Q: A tryptophan on one of the target's strands lies in the binding site, along with many charged side chains. The target is a GP-PDE domain-containing protein from Frankiaceae, and the binder is a 66-residue minibinder.

Target: MIGFAHRGAPAPHQRENTLPAFRRALAGGASGLESDAWLTADGVPVLHHDGVLGPPGRRRRISDLTADRLPAWVPSLTAFYAELGTSFEFSLDLKGPPDGWAPAADAVVAVARSAGGSSAVRRLWLCGTLPELAAFRDRDPDVRLVNSTSMRTVMDGGGVGAYGGRLRAAGVAALNLRTREWTPPRAGIVGVLRDLGIAAFGWDAQSTGTLTRLAGYGLEAVYSDHLARLVRVTGSARHSAGPAA

Starting binder: SEAERYRSMDSHERVKYEEERQAAARGLTAEQDEAEFARPGMRRQFRLIAEGYSEEEASRIVAASQ

Predicted structure:
């Protein structure tokens, strides 16, 4: 099971989505990292949650700034890979893309491929809605696509089998549901998805008990804010060497 | 705009937003709408799916026992 350190699973008073937070997560044994990407005004992918900088009343949007005008603590995706290497799973949300999701995905994939070739791109997981992912289908053979959705959407889409068939047809690798939806009666859905070649992912997985339960259901990835708990349950000790400093 | 706000959400924020909007369209809170999926008939349907029934077959079995 992949354990994604959500926004780098920062320590108390550590800033999220920063190189120090990501480095600490990998050194602590995380097998994966999670972040959010924005495109700068000059088209550079950078990592930040809200895409807005500065104090209340003086806020500036990252999408309105060139990369060279960002604070040093806002990493570009290029700097992220240069610092950390490519030997980890990376889950990424693409936020506020000015020309749509697919061109932003192309830009992110190009950076990952430049950093570590096809191997780096195969460890990259891009999250989106089914329409966004379907529109990206066949643009890159290596990147992994994740549909983050709800059971209501799946059931309104004709149920797990029919919806999972559409995921497969769109080249989607995983279905990502909120942890509270992975209830004991729904555990068998993991098997249905697996038979279609779709991985089951869970987000907002915070307690050791929850993480252990989801691993027992056969989920292939989880997202957590709690680094030590995440590492303990996922068996990510093989990544404890981390990237070169 | 609402569309701009939506594009600025991460995938998990979008799921929460969509759940609240879908529930509100039914005149419910997200918690009330989720409770509909927790009712006994739906739990039985998911257990039948886990046992190897198709979703269509499971739905028919649950409906026939009502």
């Amino acid at each position: 099971m992949i354990g994604f350190a959500h926004r780098g699973a920062p320590a108390p008073h550590q800033r999220e989505n920063t190189l120090p937070a990501f480095r600490r997560a990998l050194a602590g044994g995380a097998s994966g990292l999670e972040s959010d990407a924005w495109l700068t005004a000059d088209g550079v992918p950078v990592l930040h949650h809200d895409g807005v900088l500065g104090p209340p009343g003086r806020r500036r949007r990252i999408s309105d700034l060139t990369a060279d005008r960002l604070p040093a603590w806002v990493p570009s995706l290029t700097a992220f890979y240069a610092e950390l290497g490519t030997s980890f799973e990376f889950s990424l949300d693409l936020k506020g893309p000015p020309d749509g999701w697919a061109p932003a995905a192309d830009a992110v994939v190009a950076v990952a491929r430049s950093a570590g070739g096809s191997s780096a791109v195969r460890r990259l997981w891009l999250c989106g809605t089914l329409p966004e992912l379907a529109a990206f289908r066949d643009r890159d053979p290596d990147v992994r696509l994740v549909n983050s959705t709800s059971m209501r959407t799946v059931m309104d889409g004709g149920g797990v089998g029919a919806y999972g068939g559409r995921l497969r047809a769109a080249g989607v690798a995983a279905l990502n549901l909120r942890t509270r939806e992975w209830t004991p009666p729904r555990a068998g859905i993991v098997g249905v998805l697996r038979d279609l070649g779709i991985a089951a992912f869970g987000w907002d997985a915070q307690s050791t008990g929850t993480l252990t339960r989801l691993a027992g259901y056969g989920l292939e990835a989880v997202y957590s804010d709690h680094l030590a708990r995440l590492v303990r349950v996922t068996g990510s000790a093989r990544h404890s060497a981390g990237p070169a400093a | 705009s609402e569309a701009e706000r939506y594009r600025s959400m991460d995938s998990h924020e979008r799921v929460k937003y969509e759940e609240e909007r879908q529930a509100a369209a039914r005149g419910l809170t997200a918690e009330q709408d989720e409770a509909e999926f927790a009712r006994p008939g739906m739990r039985r349907q998911f257990r039948l799916i886990a046992e190897g029934y198709s979703e269509e077959e499971a739905s028919r079995i649950v409906a026939a026992s009502q």

How are its variants judged?

A: Every verdict on binding comes from a computed score for the interface, and the structures too are predicted rather than measured. Each variant is made from the current lead and compared with it.

Q: What does E34F+E55D do?

A: It is far superior by the score and becomes the current lead. In binder helix 3, Glu34 only grazes the target's Arg180, whereas Phe34 rests against it, plausibly because a flat ring suits arginine's flat end group. In helix 5, the shorter Asp55 stays against target Gly159 but loses hydrogen bonds to the backbone of Val160 and Gly161. Binder Ile49 now meets Val160. Neither mutation can be credited alone.

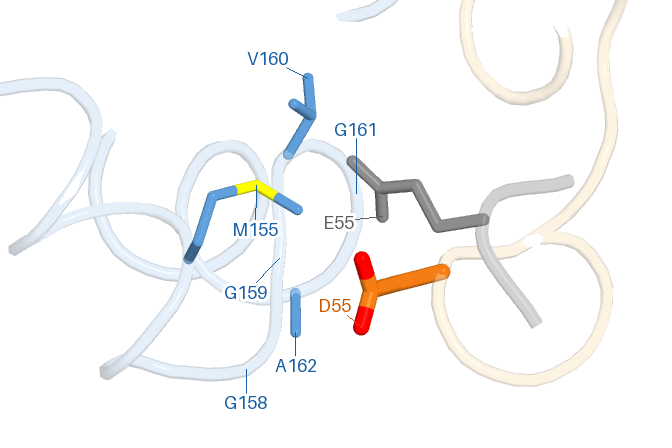
E55D is shown near target Gly159, Val160 and Gly161, with the old side chain gray, the new one orange and target residues blue. These views use one predicted model apiece and draw its polar contacts as dashes; only those that persist from model to model count as bonds in the text.

Q: How does D10Q+H12Y fare?

A: The score rates it far inferior. In a binder loop, Gln10 replaces Asp10's salt bridge to target Arg7 with a hydrogen bond. In helix 2, Tyr12 keeps His12's contact with that target tryptophan, Trp203, and reaches His6, but loses Tyr223 and the hydrogen bond to Asn176. Binder Ser8 and Ser11 also lose hydrogen bonds, suggesting that the pair unsettles the whole segment.

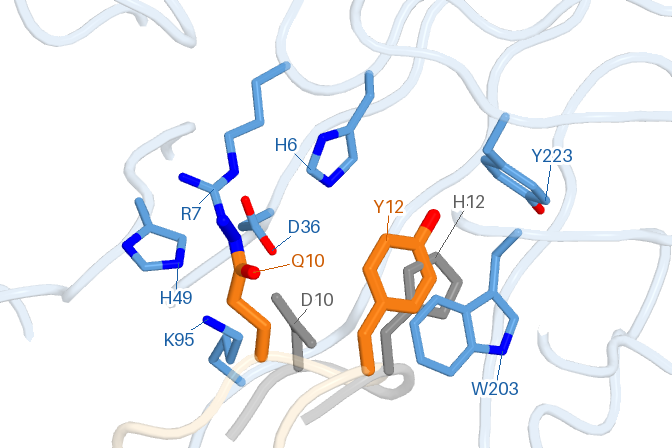
D10Q+H12Y is shown with target Arg7, His49, Trp203 and Tyr223.

Q: And F37Y?

A: This variant is far inferior too. Tyr37, in helix 3, touches the same target residues as Phe37: Met151, Arg152, Met155 and Arg186. However, binder Phe46 parts from target Met151, Met155 and Ile189, so the added hydroxyl may disturb the neighbouring hydrophobic cluster.

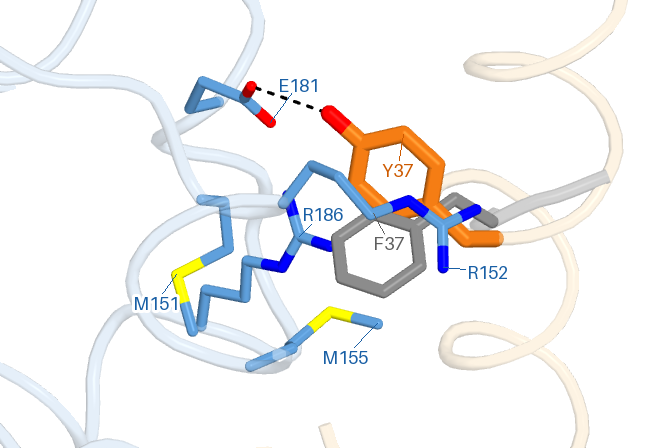
F37Y appears among target Met151, Arg152, Met155 and Arg186.

Q: What about A50L?

A: By the score, it is far inferior. Ala50 in helix 4 sits against target Gly188, where the lack of a side chain allows close approach. Leu50 meets target Ile189 instead, and binder Arg26 loses its salt bridge to target Asp156. The extra bulk probably pushes the surfaces apart.

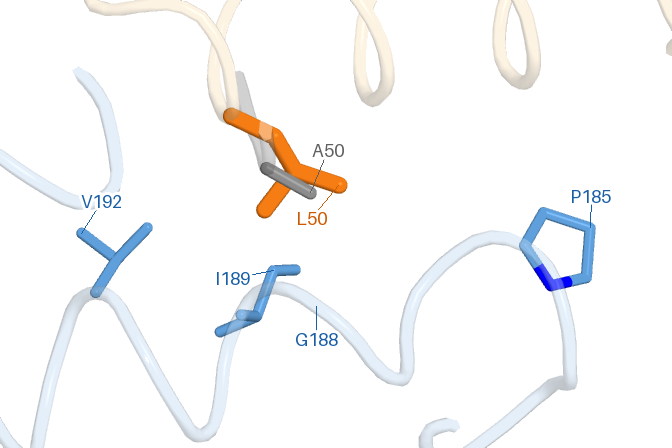
A50L is drawn beside target Gly188 and Ile189.

Q: What happens with F46Q?

A: The result is far inferior to the current lead. Phe46, in helix 4, nestles among target Met151, Met155, Arg186 and Ile189. Gln46 holds no lasting contact, and the binder shifts position. A polar amide seems poorly suited to this largely greasy patch.

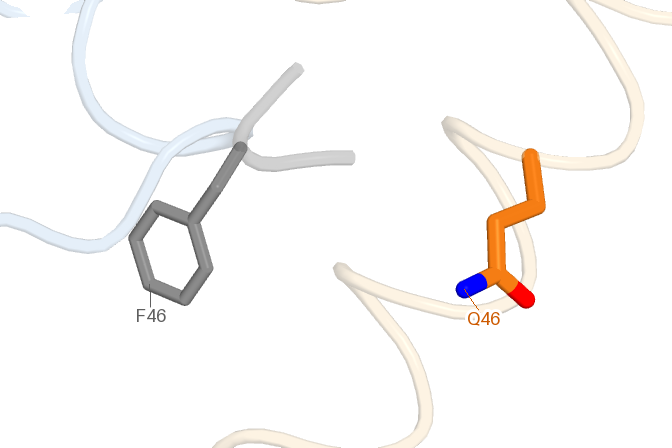
F46Q is shown with the old binder laid onto the new pose.

Q: How does A38N compare?

A: It is superior by the score and is carried forward. Ala38 in helix 3 has no consistent partner, while Asn38 hydrogen-bonds to target Arg186, as an amide oxygen readily can. Binder Ile49 also gains contact with target Ile189, and either change could contribute.

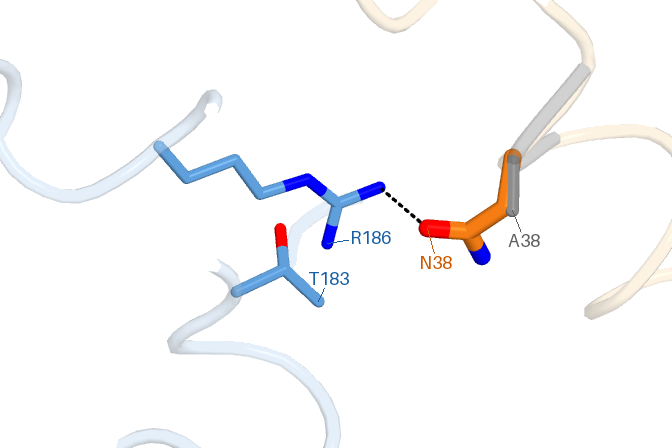
A38N appears with target Thr183 and Arg186.

Q: What does A50Y give?

A: A far inferior score. Tyr50 still touches target Gly188, as alanine does, but binder Arg47 and Ile49 lose their hold on target Pro185, Val160 and Ile189. As with leucine, a large side chain appears to keep helix 4 from settling.

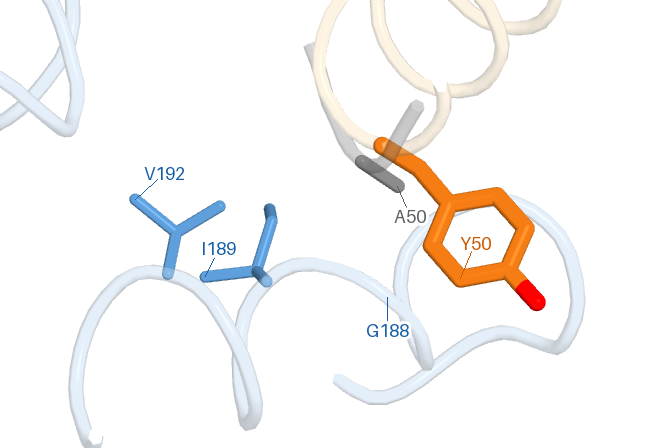
A50Y is shown near target Gly188, Ile189 and Val192.

Q: And D10S+K16R?

A: The score is about level, so the current lead stays. Ser10 gives up the salt bridge to target Arg7 and the hydrogen bond to His49, but removes a negative charge near target Asp36 and Asp93. In helix 2, Arg16 adds a salt bridge to target Asp204 while remaining, like lysine, against Trp203 and near the positive Arg178.

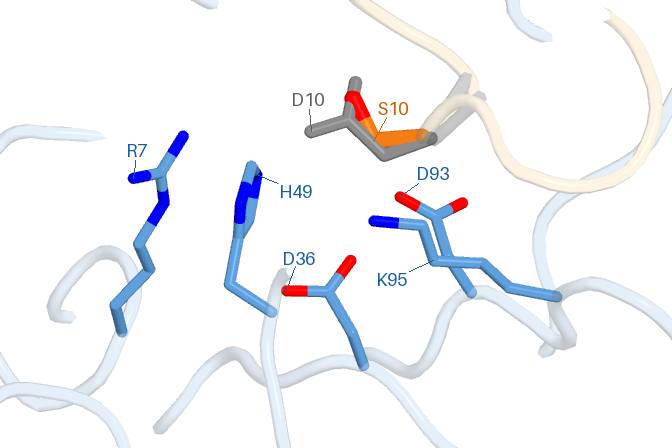
D10S is drawn with target Arg7, Asp36, His49 and Asp93.

Q: What does K16R do alone?

A: It is comparable by the score and is not kept. Arg16 still lies against target Trp203 and is no longer close to Arg178, but the Asp204 bridge is absent. Either long, basic side chain seems to serve.

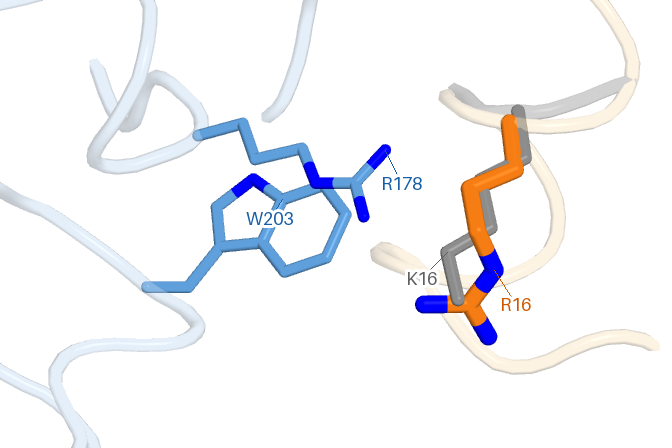
K16R appears beside target Arg178 and Trp203.

Q: How about F37L?

A: This one is superior by the score and becomes the current lead. Leu37 keeps target Met151 and Arg152, lets go of Met155, and now engages Arg186 through a backbone hydrogen bond. Binder Val15, Gln22 and Phe34 gain contacts with target Ser150, Arg152 and Glu181, respectively. A smaller nonpolar side chain may let the helices fit more closely.

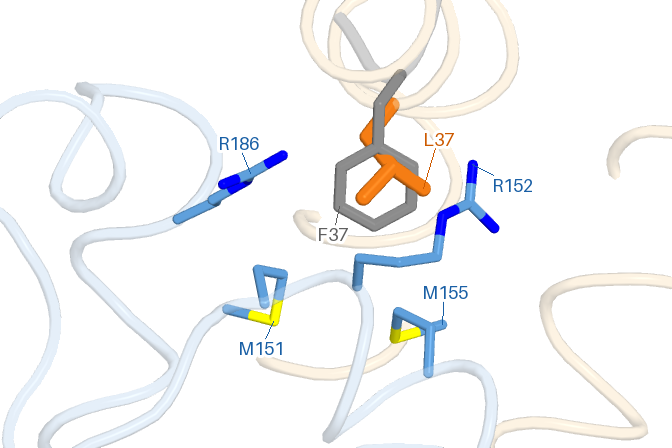
F37L is shown among target Met151, Arg152, Met155 and Arg186.

Q: And F46L?

A: It comes out far inferior. Leu46 retains target Met155, Arg186 and Ile189 but misses Met151, and binder Ile49 loses target Val160. Being hydrophobic is apparently not enough here, and the patch may need the ring's reach.

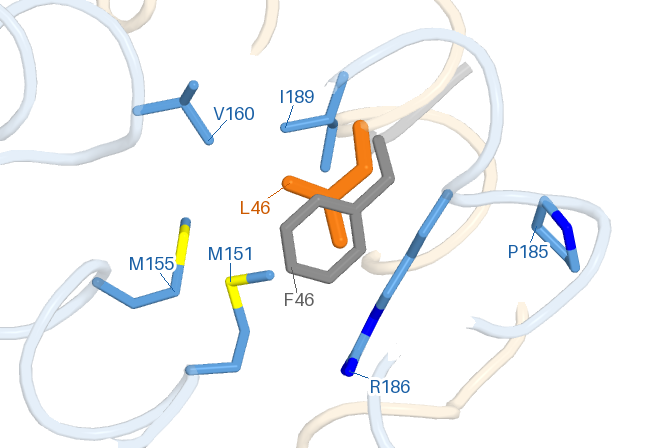
F46L is drawn with target Met151, Met155, Arg186 and Ile189.

Q: What comes of E4Y?

A: The score is essentially unchanged, and Glu4 stays. In helix 1, its salt bridge to target Arg61 gives way to tyrosine lying against the same arginine, apparently an even trade.

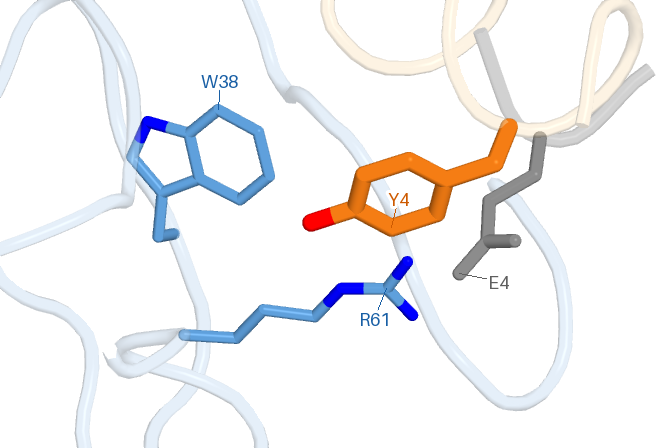
E4Y appears near target Trp38 and Arg61.

Q: How does H12F do?

A: It roughly ties with the current lead and is not adopted. Phe12 loses the hydrogen bond to target Asn176, keeps Trp203 and Tyr223, and adds His6. That bond therefore looks dispensable when a ring maintains the aromatic packing.

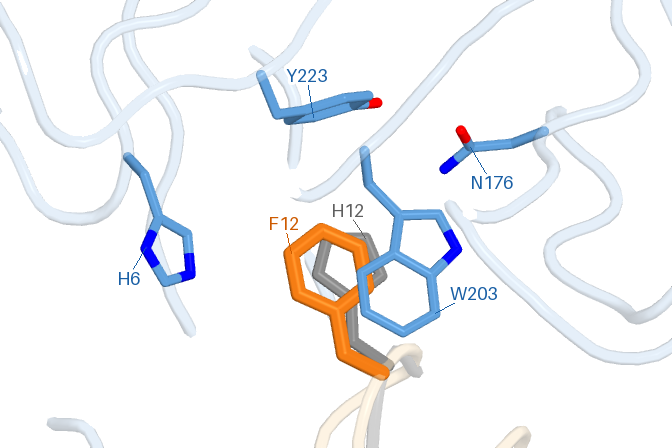
H12F is shown with target His6, Asn176, Trp203 and Tyr223.

Q: What about D10S by itself?

A: It is on a par by the score, so Asp10 remains. Serine only brushes target Asp36, Asp93 and Lys95, and binder Ser8 loses its backbone hydrogen bond to Lys95. Relief from the two nearby acids may offset the lost bonds to target Arg7 and His49.

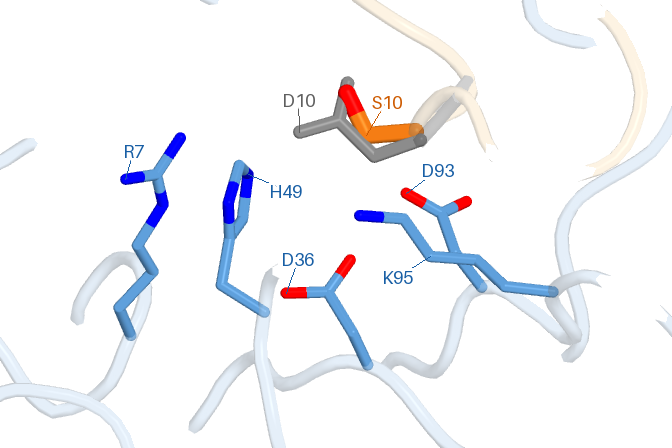
D10S appears among target Arg7, Asp36, His49, Asp93 and Lys95.

Q: And R26Y+A50Q?

A: The pair is inferior by the score and is dropped. In helix 2, Tyr26 replaces Arg26's salt bridge to target Asp156 with hydrogen bonds to Asp156 and Arg152. Gln50 stays against target Gly188, but binder Phe46 and Ile49 lose target Met151 and Val160, respectively. This fits crowding at position 50, though neither mutation is isolated.

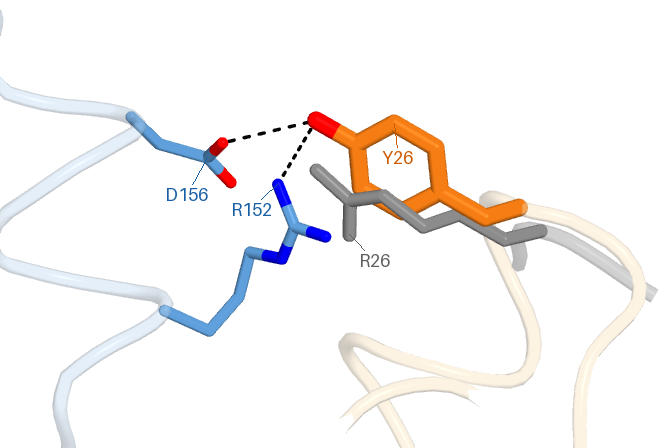
R26Y is drawn beside target Arg152 and Asp156.

Q: Which design is best overall?

A: The one carrying E34F+F37L+A38N+E55D, which is far superior to the start by the score and has a confidently predicted interface. In its model, Asp55 does hydrogen-bond to the backbone of target Val160 and Gly161. Asn38 has no persistent contact, so the reason for its benefit remains uncertain.

Final binder: SEAERYRSMDSHERVKYEEERQAAARGLTAEQDFAELNRPGMRRQFRLIAEGYSDEEASRIVAASQ

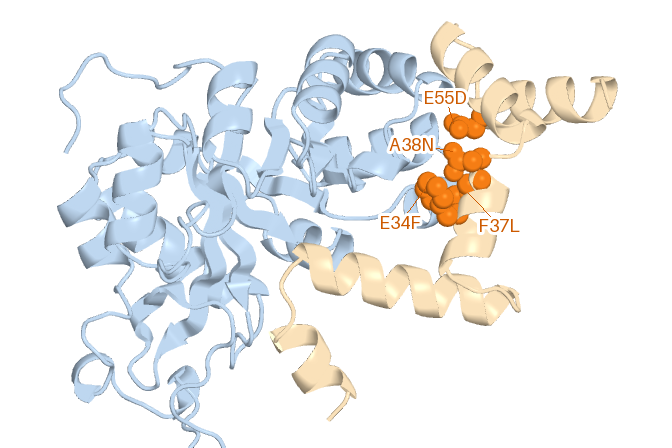
The whole final complex is shown with the target pale blue, the binder pale orange and side chains that differ from the start as orange spheres.

Q: What does this target want from a binder?

A: The predictions favor phenylalanine at binder position 46 against target Met151, Met155 and Ile189, leucine at 37 beside it, and a small alanine at 50 against target Gly188. They also favor Asn38 and, as a pair, Phe34 on target Arg180 with Asp55 by target Gly159.

Around target Trp203, they accept histidine or phenylalanine at binder position 12 and lysine or arginine at 16. Position 4 tolerates tyrosine and position 10 serine, despite the lost salt bridges. They disfavor leucine or glutamine at 46, tyrosine at 37, bulk at 50, and the pairs D10Q+H12Y and R26Y+A50Q. Several of these keep their own contacts while their neighbours lose theirs, so a side chain is best judged by its effect on the whole modelled interface.